# Nanobody variants against 3-ketoacyl-ACP reductase

Target, 3-ketoacyl-ACP reductase from Pseudomonadota: MPPALPALVDTDDATFDSLFAVNVKGSFNSMRQAATRLSQGGSVVNFSTSVIGLALPGYSVYGASKAAIETMTTIFAKELRGKNITVNAIAPGPTATALFLNGKTAETIERMSKMAALERLGTPDDIAAAVDFLAGPDSRWVNGQTLRANGGLV

Starting nanobody: QVQLVESGGGLVQAGGSLRLSCAASGFDSDNRVNGWYRQAPGKQRELVAAIADNDEPYYADFVEGRFTISRGNAKNTVYLQMNSLSVEDTAVYYCATLDVGYRRPTRVYWGQGTQVTVSS

The site covers helices and loops between target Ala96 and Asp126, mixing hydrophobic side chains with polar ones. All structures and binding effects here are computed, not measured.

Numbering is sequential along each chain, and residues not marked as the target's are the binder's. Each round alters the running best, initially the starting nanobody, and changes are dropped unless said to carry forward.

## Round 1

Problem: Are Val33 to Gln, Tyr58 to Phe and Val108 to Arg likely to make the binder stickier?

Solution: No, likely far less sticky, with no reliable pose. Val33 rests against target Ala96, Thr97 and Leu101, and Val108 against target Ile109 and Glu110. Polar replacements may spoil this packing, while Phe58 lacks a hydroxyl to offer target Asn102.

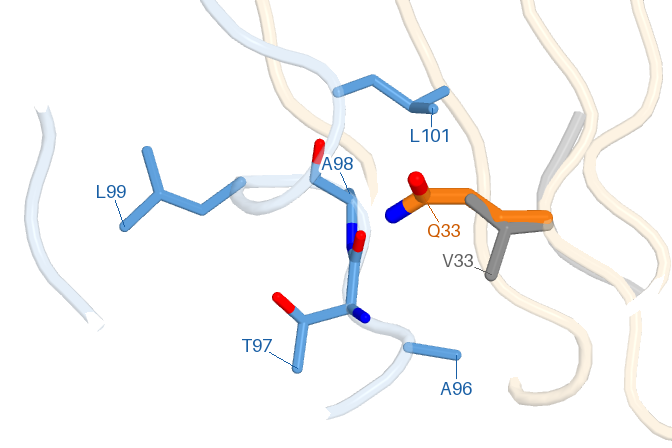
Val33 to Gln, overlaid on the earlier pose near target Ala96, Thr97 and Leu101, with the old side chain gray, the new orange and target residues blue. Only one of the repeated predictions is pictured each time, with dashes for its possible hydrogen bonds; the text counts only contacts that most of the models share.

## Round 2

Problem: Does Tyr58 to Arg enhance predicted binding?

Solution: No, it reduces predicted binding and leaves the pose uncertain. In CDR2, Tyr58 covers target Ala98 and Leu99 and hydrogen-bonds to target Asn102. This uncharged patch probably suits a long, charged side chain poorly.

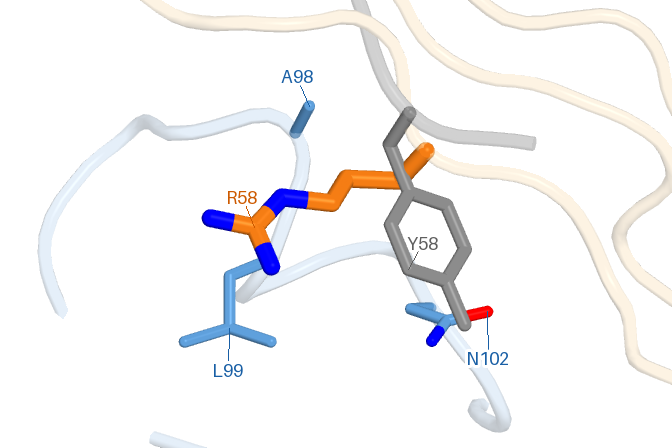
Tyr58 to Arg beside target Ala98, Leu99 and Asn102.

## Round 3

Problem: How would Asn31 to Gln, Asn34 to Tyr and Ile51 to Met change engagement with the target?

Solution: They greatly weaken predicted engagement, and no convincing pose emerges. Asn31 in CDR1 meets target Thr123, while the other two hardly reach the target, so the contacts do not explain the loss.

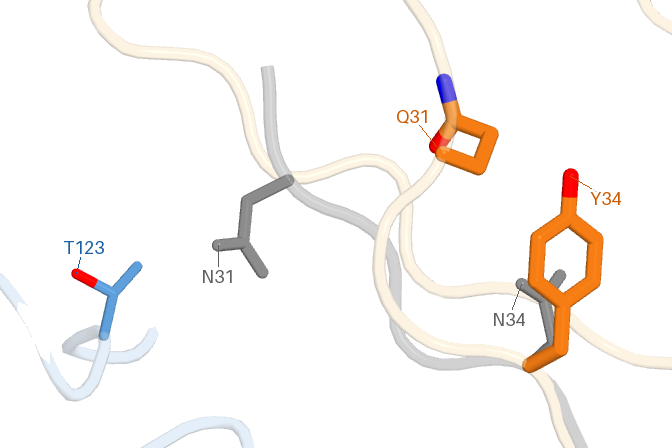
Asn31 to Gln and Asn34 to Tyr, overlaid on the earlier pose near target Thr123.

## Round 4

Problem: Would Leu98 to Tyr, Gly101 to Glu and Arg104 to Gln be expected to raise or lower binding?

Solution: Lower it sharply, most likely, with no dependable pose. Leu98 in CDR3 lies against target Phe100 and Leu121, where tyrosine may be too bulky or polar. The other two only graze target Arg120 but could also contribute.

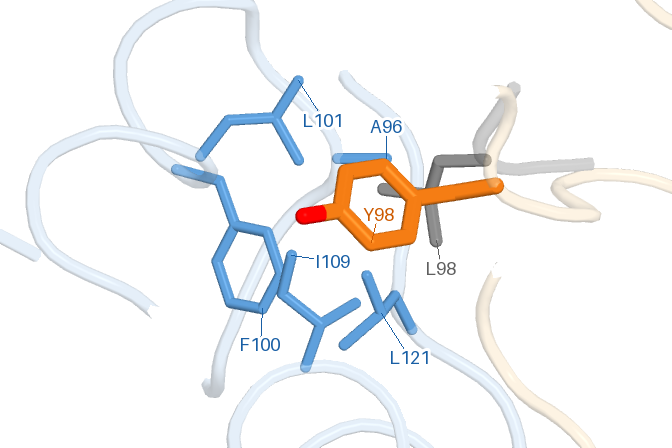
Leu98 to Tyr, overlaid on the earlier pose near target Phe100 and Leu121.

## Round 5

Problem: Are Asn31 to Gln, Ala50 to Trp and Pro105 to Tyr likely to make the binder stickier?

Solution: No, likely much less sticky, and its placement is unclear. The original residues touch target Thr123, Ala98 and Glu119 respectively. Large rings replacing compact alanine and proline may crowd the interface.

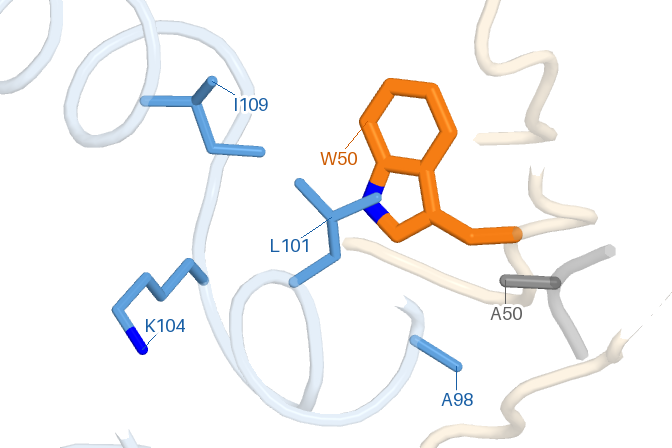
Ala50 to Trp near target Ala98 and Leu101.

## Round 6

Problem: Does combining Tyr58 to Phe, Leu98 to Trp and Tyr102 to Asn enhance predicted binding?

Solution: No, predicted binding falls steeply, without a trustworthy pose. The tyrosines' hydrogen bonds to target Asn102 and Thr123 may be lost, and tryptophan may overfill the space beside target Phe100 and Leu121.

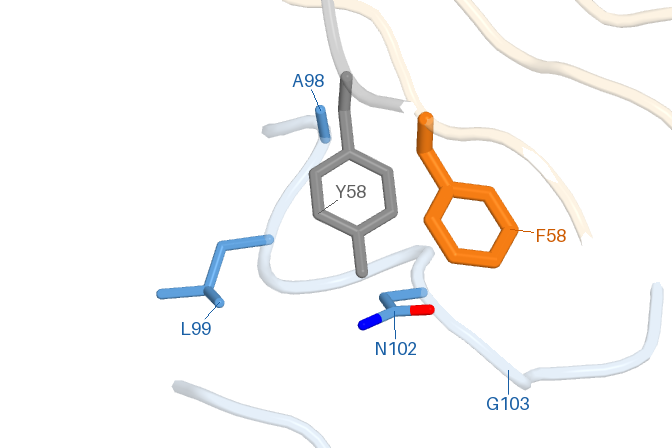
Tyr58 to Phe beside target Ala98, Leu99 and Asn102.

## Round 7

Problem: How would Val108 to Phe change engagement?

Solution: It strengthens predicted engagement and carries forward. This CDR3 position keeps its contacts with target Ile109 and Glu110, reaches target Ala106, and hydrogen-bonds through its backbone to target Glu110. Broader coverage of this helix apparently outweighs contacts lost elsewhere with target Glu119 and Leu121.

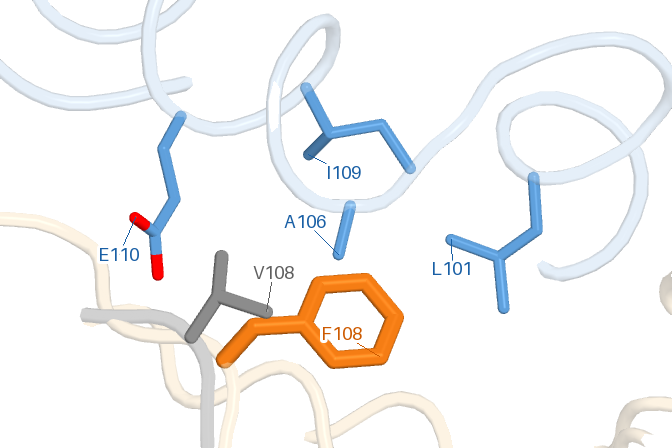
Val108 to Phe beside target Ala106, Ile109 and Glu110.

## Round 8

Problem: Relative to the running best, would Ala50 to Glu, Val100 to Ile and Pro105 to Gln raise or lower predicted binding?

Solution: Neither; binding likely stays about the same. The pose shifts: position 50 moves from target Ala98 to target Thr105 and Ala106, and position 100 from target Thr123 to target Leu101, Ile109 and Leu121. Gln105 hydrogen-bonds to target Glu119, but Asn31 and Val33 lose contacts, perhaps cancelling the gains.

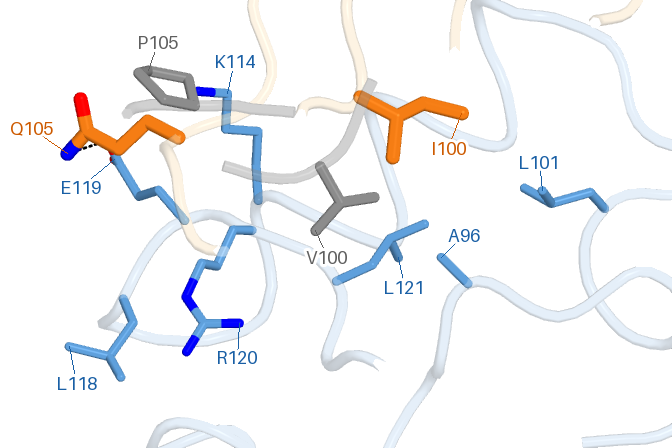
Val100 to Ile and Pro105 to Gln near target Leu101, Glu119 and Leu121.

## Round 9

Problem: Are Tyr58 to Trp, Val100 to Tyr and Phe108 to Tyr likely to make the binder stickier?

Solution: No, likely far less sticky, with the pose in doubt. Larger side chains may fit poorly against target Asn102 and Thr123, and Tyr108 could bring a hydroxyl near hydrophobic target Ile109.

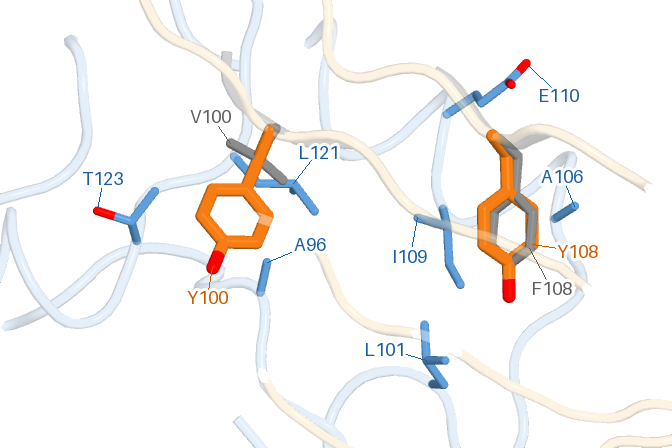
Phe108 to Tyr and Val100 to Tyr, overlaid on the earlier pose near target Ile109 and Thr123.

## Round 10

Problem: Does combining Asn31 to Tyr, Tyr58 to Asn and Tyr102 to Arg enhance predicted binding?

Solution: Yes, it enhances predicted binding, and all three carry forward. Tyr31 still meets target Thr123, extends to target Pro124 and hydrogen-bonds to the backbone of target Ala96. Asn58 preserves the tyrosine's contacts. Arg102 trades a hydrogen bond to target Thr123 for a salt bridge with target Asp126, though near the like charge of target Arg120. No single change can take the credit.

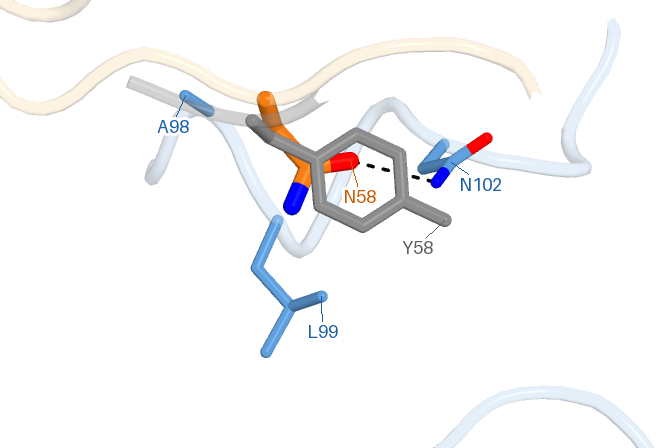
Tyr58 to Asn beside target Ala98, Leu99 and Asn102.

## Round 11

Problem: How would Arg104 to Trp, Pro105 to Asn and Phe108 to Gln change engagement?

Solution: They weaken modelled engagement. Position 104 stays peripheral, and Asn105 loosens contact with target Glu119. Gln108 hydrogen-bonds to the backbone of target Ala106 but leaves target Glu110, suggesting the new bond cannot replace the lost packing.

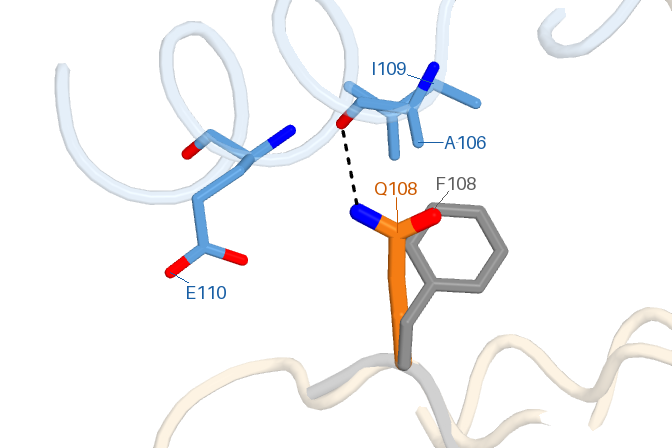
Phe108 to Gln beside target Ala106, Ile109 and Glu110.

## Round 12

Problem: Would Ala52 to Ser, Asn54 to Gly and Pro57 to Thr be expected to raise or lower binding?

Solution: Neither; they likely leave it about unchanged. Before and after, positions 52 and 57 only brush target Ala98, and 54 makes no lasting contact. Glu56 gains contacts with target Thr97 and Ala98, while Ala50 and Tyr59 lose others.

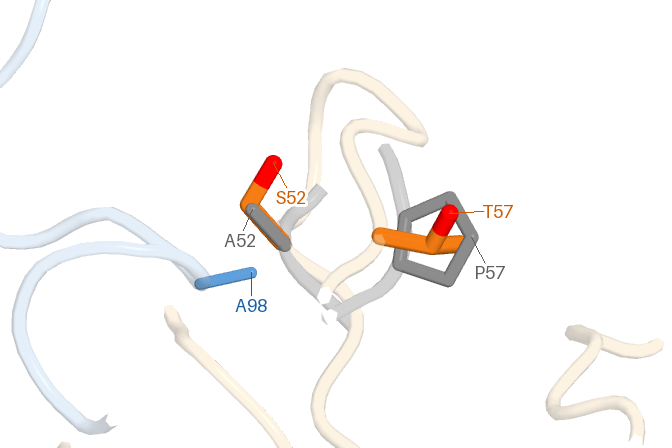
Ala52 to Ser and Pro57 to Thr near target Ala98.

## Round 13

Problem: Are Ala50 to Leu, Leu98 to Ile and Gly101 to Leu likely to make the binder stickier?

Solution: No, likely much less sticky, with no credible pose. Ala50 sits against target Ala98 and Leu101, where leucine may not fit. Altered branching beside target Ile109, or losing a flexible glycine, could also disturb CDR3.

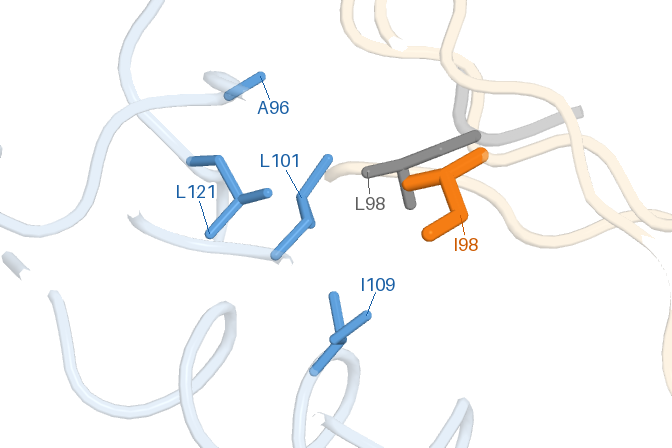
Leu98 to Ile near target Leu101, Ile109 and Leu121.

## Round 14

Problem: Does combining Val33 to Gln, Ile51 to Trp and Asn58 to Leu enhance predicted binding?

Solution: No, it reduces predicted binding. Gln33 gives up valine's packing and hydrogen-bonds to the backbone of target Ala96, which Tyr31 releases. Leu58 loses the hydrogen bond to target Asn102, and Trp51 finds no stable partner. New framework contacts apparently do not compensate.

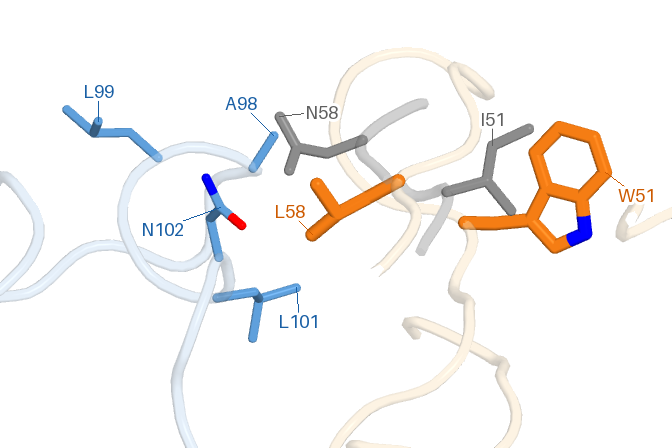
Asn58 to Leu and Ile51 to Trp with target Ala98, Leu101 and Asn102.

## Round 15

Problem: How would Ala50 to Phe, Pro57 to Tyr and Thr106 to Trp change engagement?

Solution: They greatly weaken predicted engagement, leaving the pose unresolved. Thr106 nestles against target Ser113, Arg120 and Leu121 and hydrogen-bonds to the target's backbone. Tryptophan may disrupt that close fit, and Phe50 may crowd target Ala98, which Pro57 only skims.

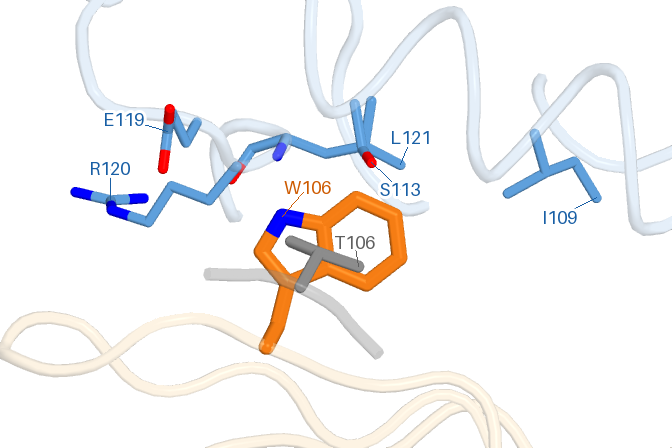
Thr106 to Trp near target Ser113, Glu119, Arg120 and Leu121.

## Round 16

Problem: Would Pro57 to Ile, Asn58 to Tyr and Arg102 to Tyr be expected to raise or lower binding?

Solution: Raise it, most likely, and all three carry forward. Tyr102 gives up the salt bridge but hydrogen-bonds to target Thr123 and, through its backbone, to target Arg120, where charge repulsion is probably relieved. Tyr58 keeps the same partners. Ile57 remains marginal, though neighbouring Glu56 gains contacts with target Thr97 and Ala98.

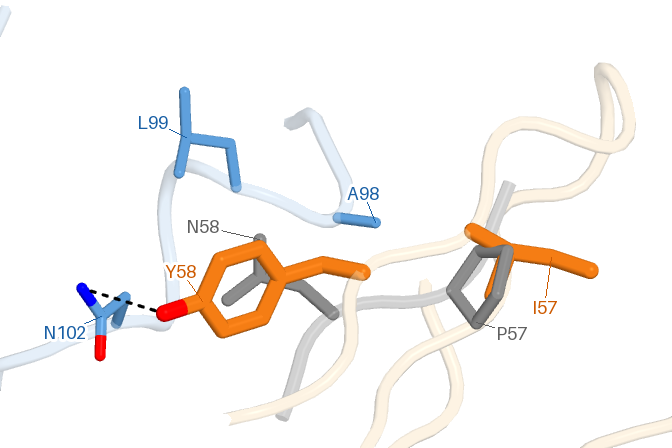
Asn58 to Tyr and Pro57 to Ile near target Ala98, Leu99 and Asn102.

## Round 17

Problem: Are Tyr58 to Asn, Gly101 to Ser and Tyr102 to Arg likely to make the binder stickier?

Solution: No, likely less sticky. Asn58 misses the hydrogen bond to target Asn102 this time, and Ser101 adds little contact. Arg102 regains the salt bridge with target Asp126, but loses tyrosine's hydrogen bonds and presses against positive target Arg120, plausibly a poor trade.

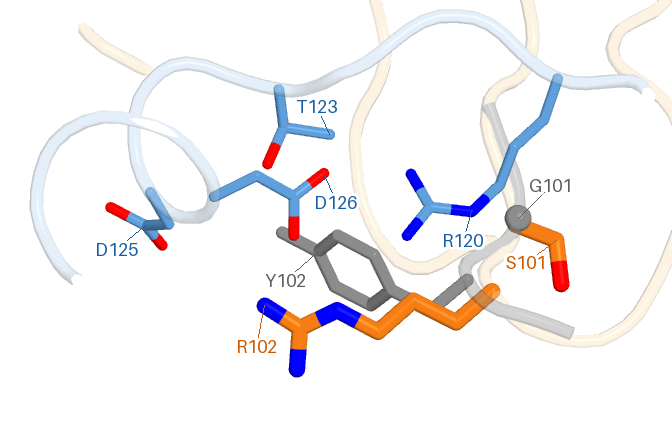
Tyr102 to Arg and Gly101 to Ser near target Arg120, Thr123 and Asp126.

## The final design and what the target wants

The overall best comes from round 16 and is predicted to bind far better than the start. Its net changes are Asn31 to Tyr, Pro57 to Ile and Val108 to Phe, of which only the last is tested alone.

Final nanobody: QVQLVESGGGLVQAGGSLRLSCAASGFDSDYRVNGWYRQAPGKQRELVAAIADNDEIYYADFVEGRFTISRGNAKNTVYLQMNSLSVEDTAVYYCATLDVGYRRPTRFYWGQGTQVTVSS

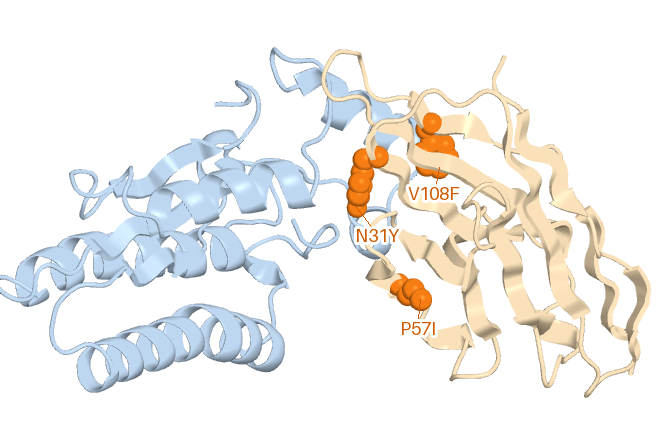
The final complex, with the target pale blue, the binder pale orange and side chains that differ from the start as orange spheres.

The predictions favor hydrophobic packing from Val33, Leu47 and Leu98 around target Leu101, with Phe108 and Trp110 on the helix bearing target Ala106. Around these, they favor side chains that both pack and hydrogen-bond: Tyr31 at target Ala96, Glu56 at target Ala98, Tyr58 at target Asn102, Tyr102 at target Thr123, and compact Thr106 along target Glu119 to Leu121.

They disfavor arginine at binder position 58. Less certainly, since these changes come in groups, they argue against large hydrophobic residues at binder position 50, aromatic rings at 98 or 106, polar replacements at 33 or 108, and positive charge beside target Arg120.